Engineer: A methionine lies exposed on a helical face of the target, a DUF4913 domain-containing protein from Streptomyces, with nonpolar and charged residues around it. That face is the site for a 63-residue minibinder with two helices.

The target is: MAQDADDTVPNEALLYTDDLTEADVIALTEFLDRRLEEMAGRHPEGSDEHAAAVGFSRLVAMDGLQLRDYVNAWRDVEHRHEYPVPENALRQEIHFGWIHLCQAVAGWSGHAEFNAARWRVLRWFCPQHQEFVEAATGDAWTCAEPDEPATGTWRPAAHP

The starting binder is: MSEPERIIKFYEDNLKFLKEELKAYEEIEKEFGSSPYIEKDISLLKRLIEEVKEKLERKRRER

Backbone model:
């Protein structure tokens, strides 16, 4: 199976942020749309449930399209440097954008159509530590600076 | 209202909100000038609007 314009979602586990595809993002967001459409259908107009389905759908719709664009730009190796966002920032946007979408659908992890192999927190390989890291930890971003994306100047705001 | 009608309303409401958001972005562009970031957001909104229109039309035919 080739990773060009007409690809489907691979069946293998998705492990690394750099391997995320537009098809993955589409599949997750279409799954979410189906869940929200069903919720809206089951509940009366004016109900909290119907309003929540509309609001949730709207909140994630732009992020999904933005992530698809970032993934396409990242995977276009010849032209990714022409994208108006720096490459290392683009990679970070993909990583965080995907984490947020995975969080949005996590409550449906028991659903038969939930794709646990693909819809998961992904890893970066840190050449400095010779290991894979999950999530946007400070270590992953500081380690990327010398040998990977040009800068990890952004740091997670959260503190223990 | 029936379940199919509620689903149609769901798509109609989403489409309405997307169009309002697009208009707001276009007004910002008019007032403050364009940039690559606002042009990208406008393009994304237009693409999303077309996707929702297609879903809405499909649901109306299925009614």
């Amino acid at each position: 199976m080739a990773q060009d314009a007409d690809d489907t979602v691979p069946n293998e586990a998705l492990l690394y942020t750099d391997d995320l595809t537009e098809a993955d993002v589409i599949a997750l967001t279409e799954f979410l749309d189906r869940r929200l459409e069903e919720m809206a259908g089951r509940h009366p107009e004016g109900s909290d449930e119907h309003a929540a389905a509309v609001g949730f759908s709207r909140l994630v719709a732009m992020d999904g399209l933005q992530l698809r664009d970032y993934v396409n730009a990242w995977r276009d190796v010849e032209h990714r440097h022409e994208y108006p966002v720096p490459e290392n920032a683009l990679r970070q946007e993909i990583h965080f954008g995907w984490i947020h979408l995975c969080q949005a659908v996590a409550g449906w992890s028991g659903h038969a159509e939930f794709n646990a192999a693909r819809w998961r927190v992904l890893r970066w390989f840190c050449p400095q530590h010779q290991e894979f890291v999950e999530a946007a930890t400070g270590d992953a971003w500081t380690c990327a600076e010398p040998d990977e994306p040009a800068t990890g100047t952004w740091r997670p705001a959260a503190h223990p | 209202m029936s379940e199919p009608e509620r689903i149609i309303k769901f798509y109609e409401d989403n489409l309405k909100f997307l169009k309002e958001e697009l208009k707001a972005y276009e007004e910002i562009e008019k007032e403050f000038g364009s940039s690559p970031y606002i042009e990208k957001d406008i393009s994304l909104l237009k693409r999303l609007i077309e996707e929702v229109k297609e879903k809405l039309e499909r649901k109306r035919r299925e009614r």

Analyst: All structures and binding changes here are computed predictions, not laboratory measurements. Each mutant of the binder is compared with the working design, meaning the best one so far.

Engineer: What does F10Y do, in the first helix?

Analyst: Predicted binding is improved, and Y10 enters the working design. Both rings rest against target L36, E37, A40, A53, V54 and S57. The added hydroxyl may suit this partly polar patch, but no new contact explains the gain.

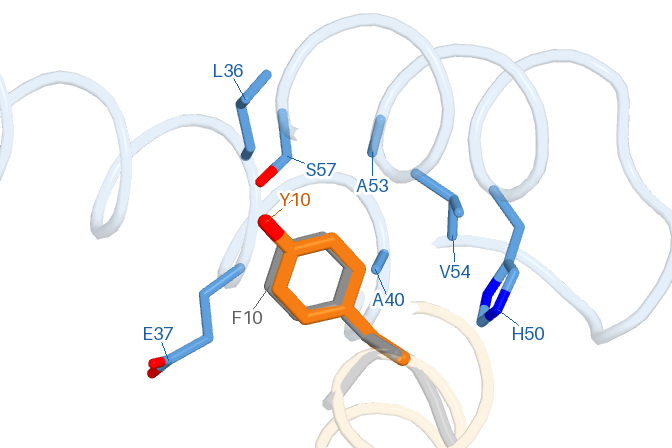
F10Y, with the old side chain gray, the new one orange, and target residues including E37, A40 and V54 blue. These views use one predicted model apiece and draw its polar contacts as dashes; the text goes by what most predictions agree on, which may be fewer bonds.

Engineer: And E3S/E51M, one replacement in each helix?

Analyst: Predicted binding is essentially unchanged, so neither is kept. S3 makes a backbone hydrogen bond with target G41, which E3 leans against. M51 trades a salt bridge with target R68 for nonpolar contact with L65, while binder R6 loses its hydrogen bonds to the target backbone. Gains and losses may cancel.

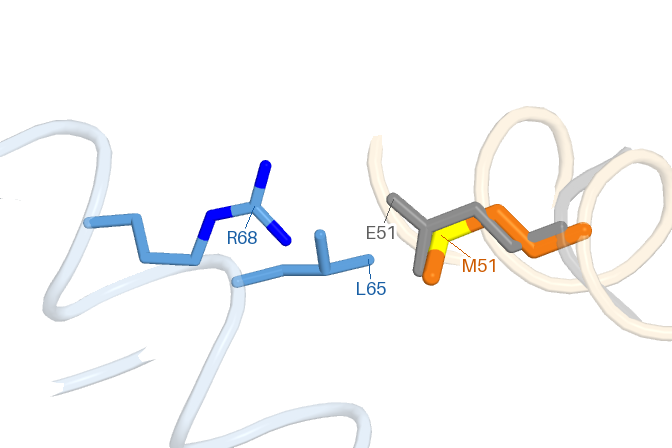
E51M beside target L65 and R68.

Engineer: What about Y10E?

Analyst: It is predicted to bind far worse and is dropped. The model no longer places the binder reliably. A carboxylate probably cannot replace the ring against target A40, A53 and V54, and target E37 may repel it.

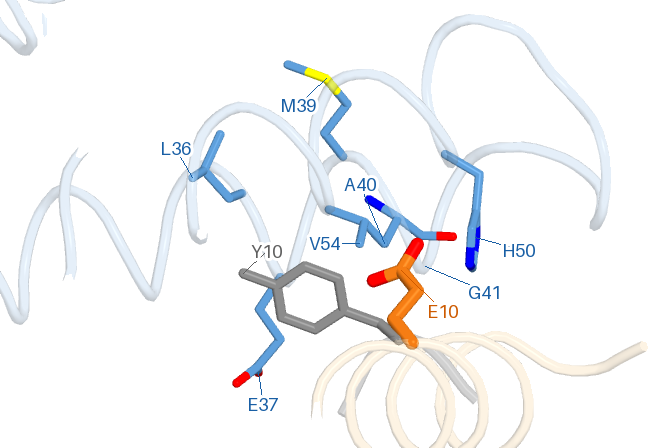
Y10E laid onto the earlier design's pose, near target E37, A40 and V54.

Engineer: How does R6N fare, early in the first helix?

Analyst: The calculation favors it, and it is carried forward. Like arginine, N6 touches target G41 and P44 and hydrogen-bonds to the G41 backbone, though the bond to H43 goes. Elsewhere, binder K40 gains a hydrogen bond to target Y83, and binder L48 reaches the target's exposed methionine, M62. Binder D13 also nears the like-charged target E45. The shorter side chain may let the whole binder settle differently.

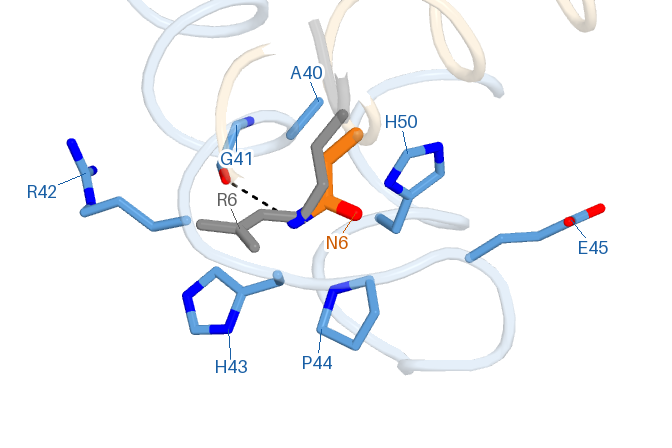
R6N beside target G41, H43 and P44.

Engineer: What happens with Y10Q/R47Y?

Analyst: This mutant is far less likely to bind, by the model, and is set aside. It has no dependable pose. It removes both the Y10 ring and R47, which reaches from the second helix to touch target L65 and pair with D69. Either loss could matter, and their effects cannot be separated.

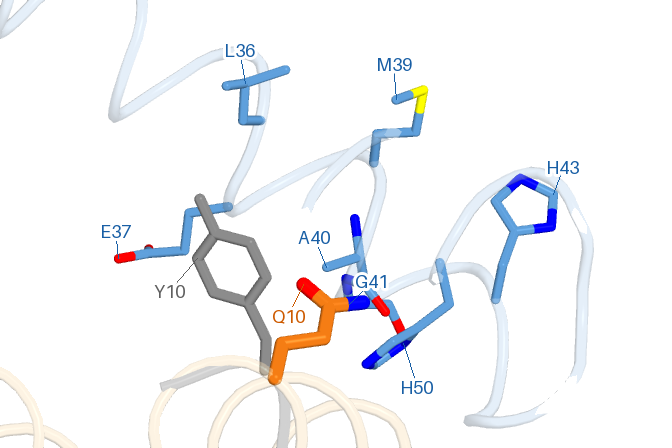
Y10Q laid onto the earlier design's pose, near target L36, E37 and A40.

Engineer: And E27D, in the first helix?

Analyst: It is predicted to be neutral, so E27 stays. Neither acid has a lasting contact with the target. Binder K40 loses its hydrogen bond to target Y83, suggesting that this bond contributes little.

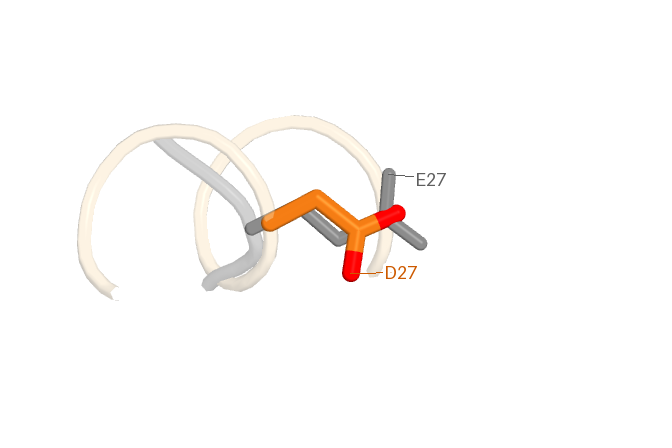
E27D, with no target residue close enough to be drawn.

Engineer: What comes of L18F/L48I?

Analyst: The pair is predicted to bind better, and both join the working design. In the first helix, L18 has no steady partner, whereas F18 reaches target R58 and M62. In the second, I48 keeps leucine's contacts with target A61, M62 and L65. Binder N14 gains a hydrogen bond to target R58, while binder Y10, D13 and D41 lose touch with target L36, V54 and M62, respectively. An aromatic ring suits methionine and arginine neighbors, but neither replacement can be credited alone.

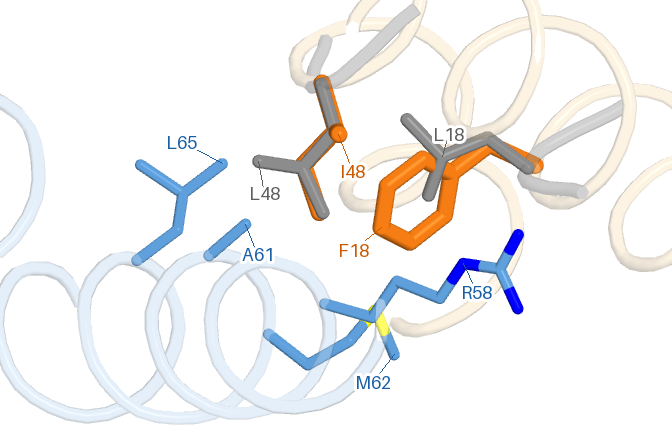
L18F/L48I with target R58, A61, M62 and L65.

Engineer: What about L44F, in the second helix?

Analyst: Predicted binding is reduced, and L44 remains. Leucine touches target L65, while phenylalanine also reaches M62 and Q66. Binder E51 gains a salt bridge with target R68, but binder L45 loses target M62. The ring may be too bulky to sit there without displacing a neighbor.

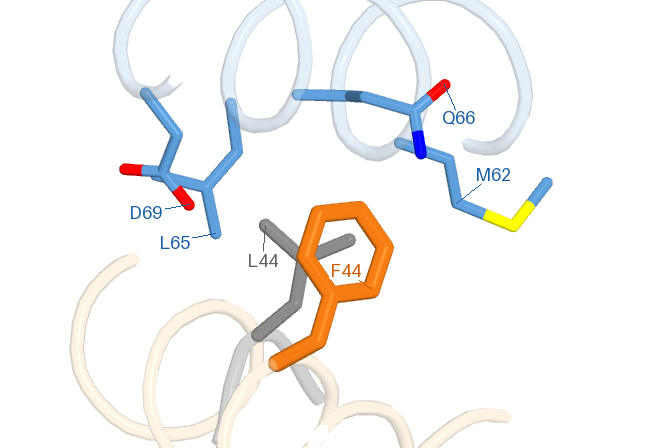
L44F with target M62, L65, Q66 and D69.

Engineer: And I48M, one turn along?

Analyst: The calculation strongly disfavors it, so I48 stays. Methionine still meets target A61 and L65 but loses M62, while binder Y10 gains a hydrogen bond to target S57. Branched leucine or isoleucine may fill this spot better than a flexible chain, though the contacts hardly explain so large a drop.

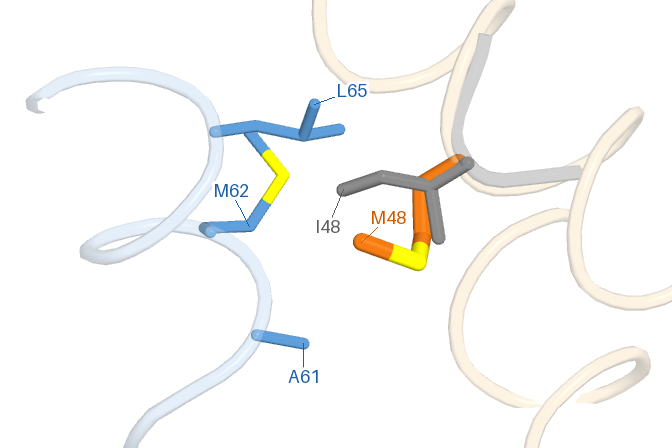
I48M with target A61, M62 and L65.

Engineer: How does Y10N do?

Analyst: Predicted binding is greatly reduced, and the mutant is discarded. No trustworthy pose emerges. Asparagine is probably too small and polar to cover the surface that tyrosine occupies around target A40, A53 and V54.

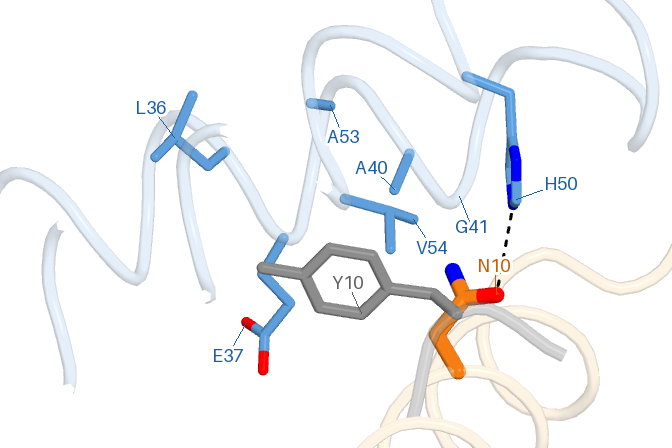
Y10N near target E37, A40, A53 and V54.

Engineer: What does L44I do?

Analyst: It is predicted to be beneficial and becomes part of the working design. Where leucine meets only target L65, isoleucine also lies against M62 and Q66. Phenylalanine reaches those same residues, so the difference is probably shape: isoleucine gets there without costing binder L45 its contact.

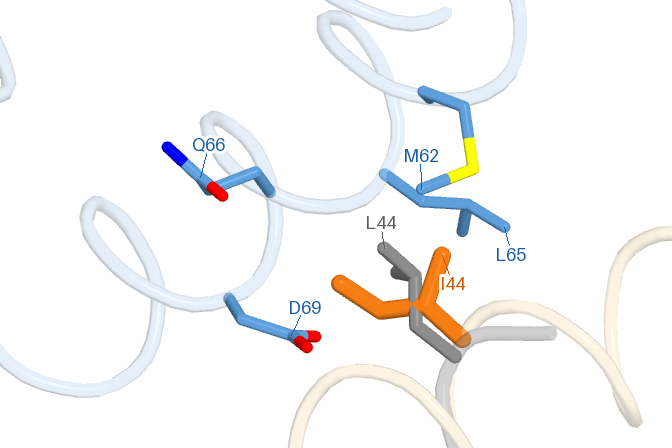
L44I with target M62, L65, Q66 and D69.

Engineer: And Y10L?

Analyst: It is predicted to bind worse, so tyrosine stays. Leucine holds on to target A40, A53 and V54 but gives up E37 and S57. Binder F18 gains target A61, and binder I44 loses target M62. The penalty is milder than with the polar replacements, suggesting that nonpolar bulk secures this patch and a ring covers it more fully.

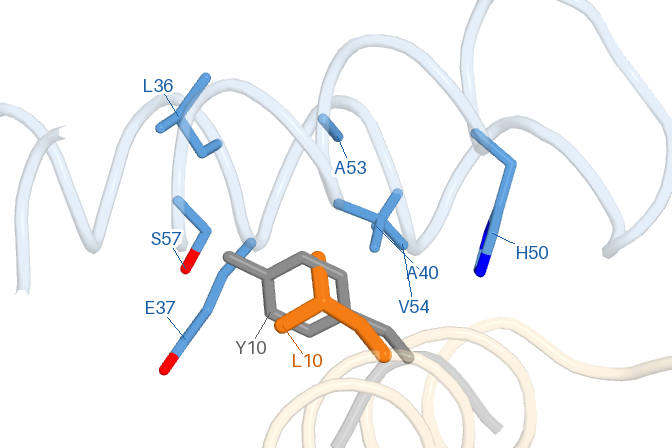
Y10L with target E37, A40, A53, V54 and S57.

Engineer: What about E3S/I44S?

Analyst: This mutant is predicted to be strongly deleterious and is not kept. S3 again forms a backbone hydrogen bond with target G41, and binder Y10 regains target L36. But S44 only grazes target L65 and D69, where isoleucine covers M62, L65 and Q66. Lost packing is the likelier cause, since E3S also occurs in a neutral pair, although neither replacement appears alone.

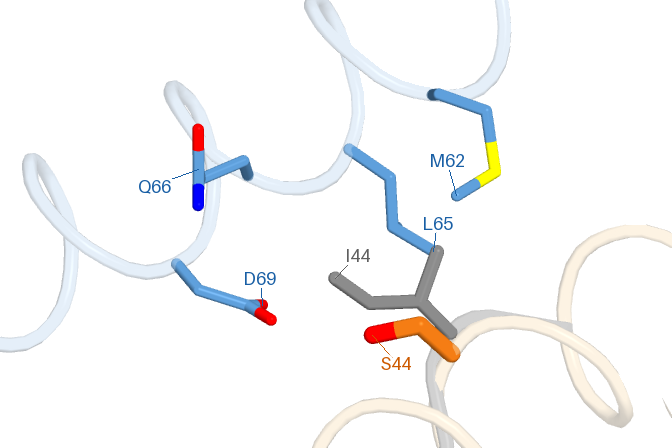
I44S with target M62, L65, Q66 and D69.

Engineer: How does K40M fare, in the second helix?

Analyst: By the model, it is more likely to bind, and it is carried forward. Lysine by now only brushes target Q66 and Y70. Methionine settles against Y83 and P84 in a target loop, and binder P36 also gains contact with P84. An uncharged chain plausibly suits those two rings better.

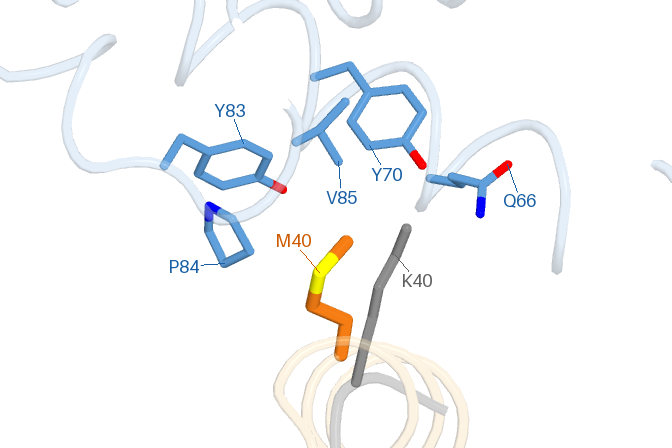
K40M with target Q66, Y70, Y83 and P84.

Engineer: And Y37F, near the start of that helix?

Analyst: Predicted binding is about the same, so Y37 stays. The ring's contact shifts from target V85 to P84. Either ring apparently serves against this loop, with little need for the hydroxyl.

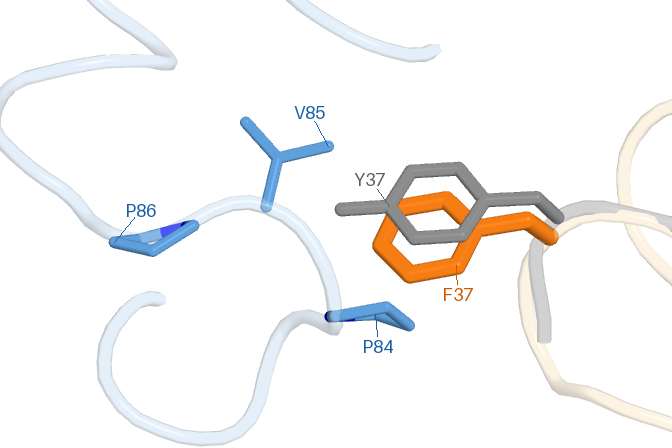
Y37F beside target P84, V85 and P86.

Engineer: What happens with M1S/D41K?

Analyst: The pair is disfavored by the calculation and is left out. Neither original residue has a steady target contact. S1, at the binder's tip, lightly touches target P44, and K41, in the second helix, hydrogen-bonds to target Q66. Binder N6 gains a bond to the target H43 backbone, but binder M40 loses target Y83. That lost packing may outweigh the new polar contacts, though which replacement is responsible is unclear.

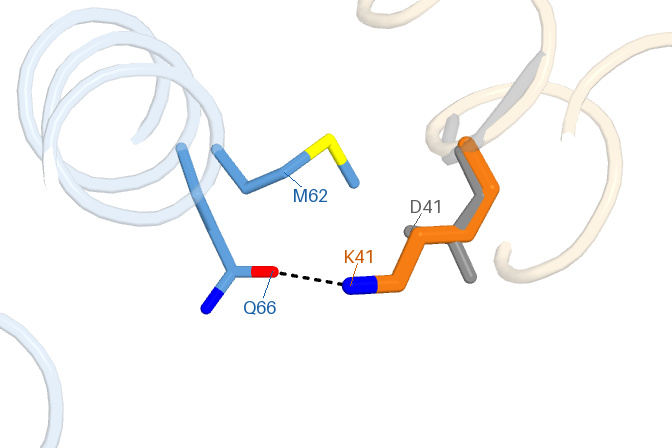
D41K beside target M62 and Q66.

Engineer: Which design comes out best overall?

Analyst: The one carrying R6N/F10Y/L18F/K40M/L44I/L48I. It is predicted to bind far better than the start, with a confidently modelled interface.

Its sequence is: MSEPENIIKYYEDNLKFFKEELKAYEEIEKEFGSSPYIEMDISILKRIIEEVKEKLERKRRER

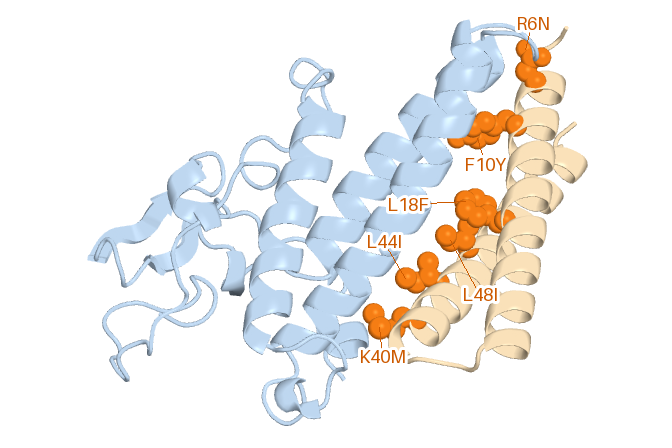
The final complex, with the target pale blue, the binder pale orange, and side chains that differ from the start as orange spheres.

Engineer: So what does this target want from a binder?

Analyst: The predictions favor close nonpolar packing in three places. Target A40, A53 and V54 take an aromatic ring at binder position 10, preferably tyrosine. The surface around target M62 and L65 takes compact, branched side chains at binder positions 44 and 48, with I48 and the nearby F18 favored as a pair. The target loop at Y83 and P84 prefers methionine to lysine at binder position 40.

Polar contacts border these patches. Asparagine is favored over arginine at binder position 6, against the target G41 backbone. Binder Y11 hydrogen-bonds to target E37, and binder N14 to target S57 and R58. Binder K9, R47, K55 and K59 pair with target E45, D69, D33 and E37, respectively, though no mutant isolates these bridges.

The calculations argue against polar side chains without a ring at position 10, methionine at 48, and phenylalanine or probably serine at 44. Extra hydrogen bonds and salt bridges do not appear to compensate for a poorer fit in those places.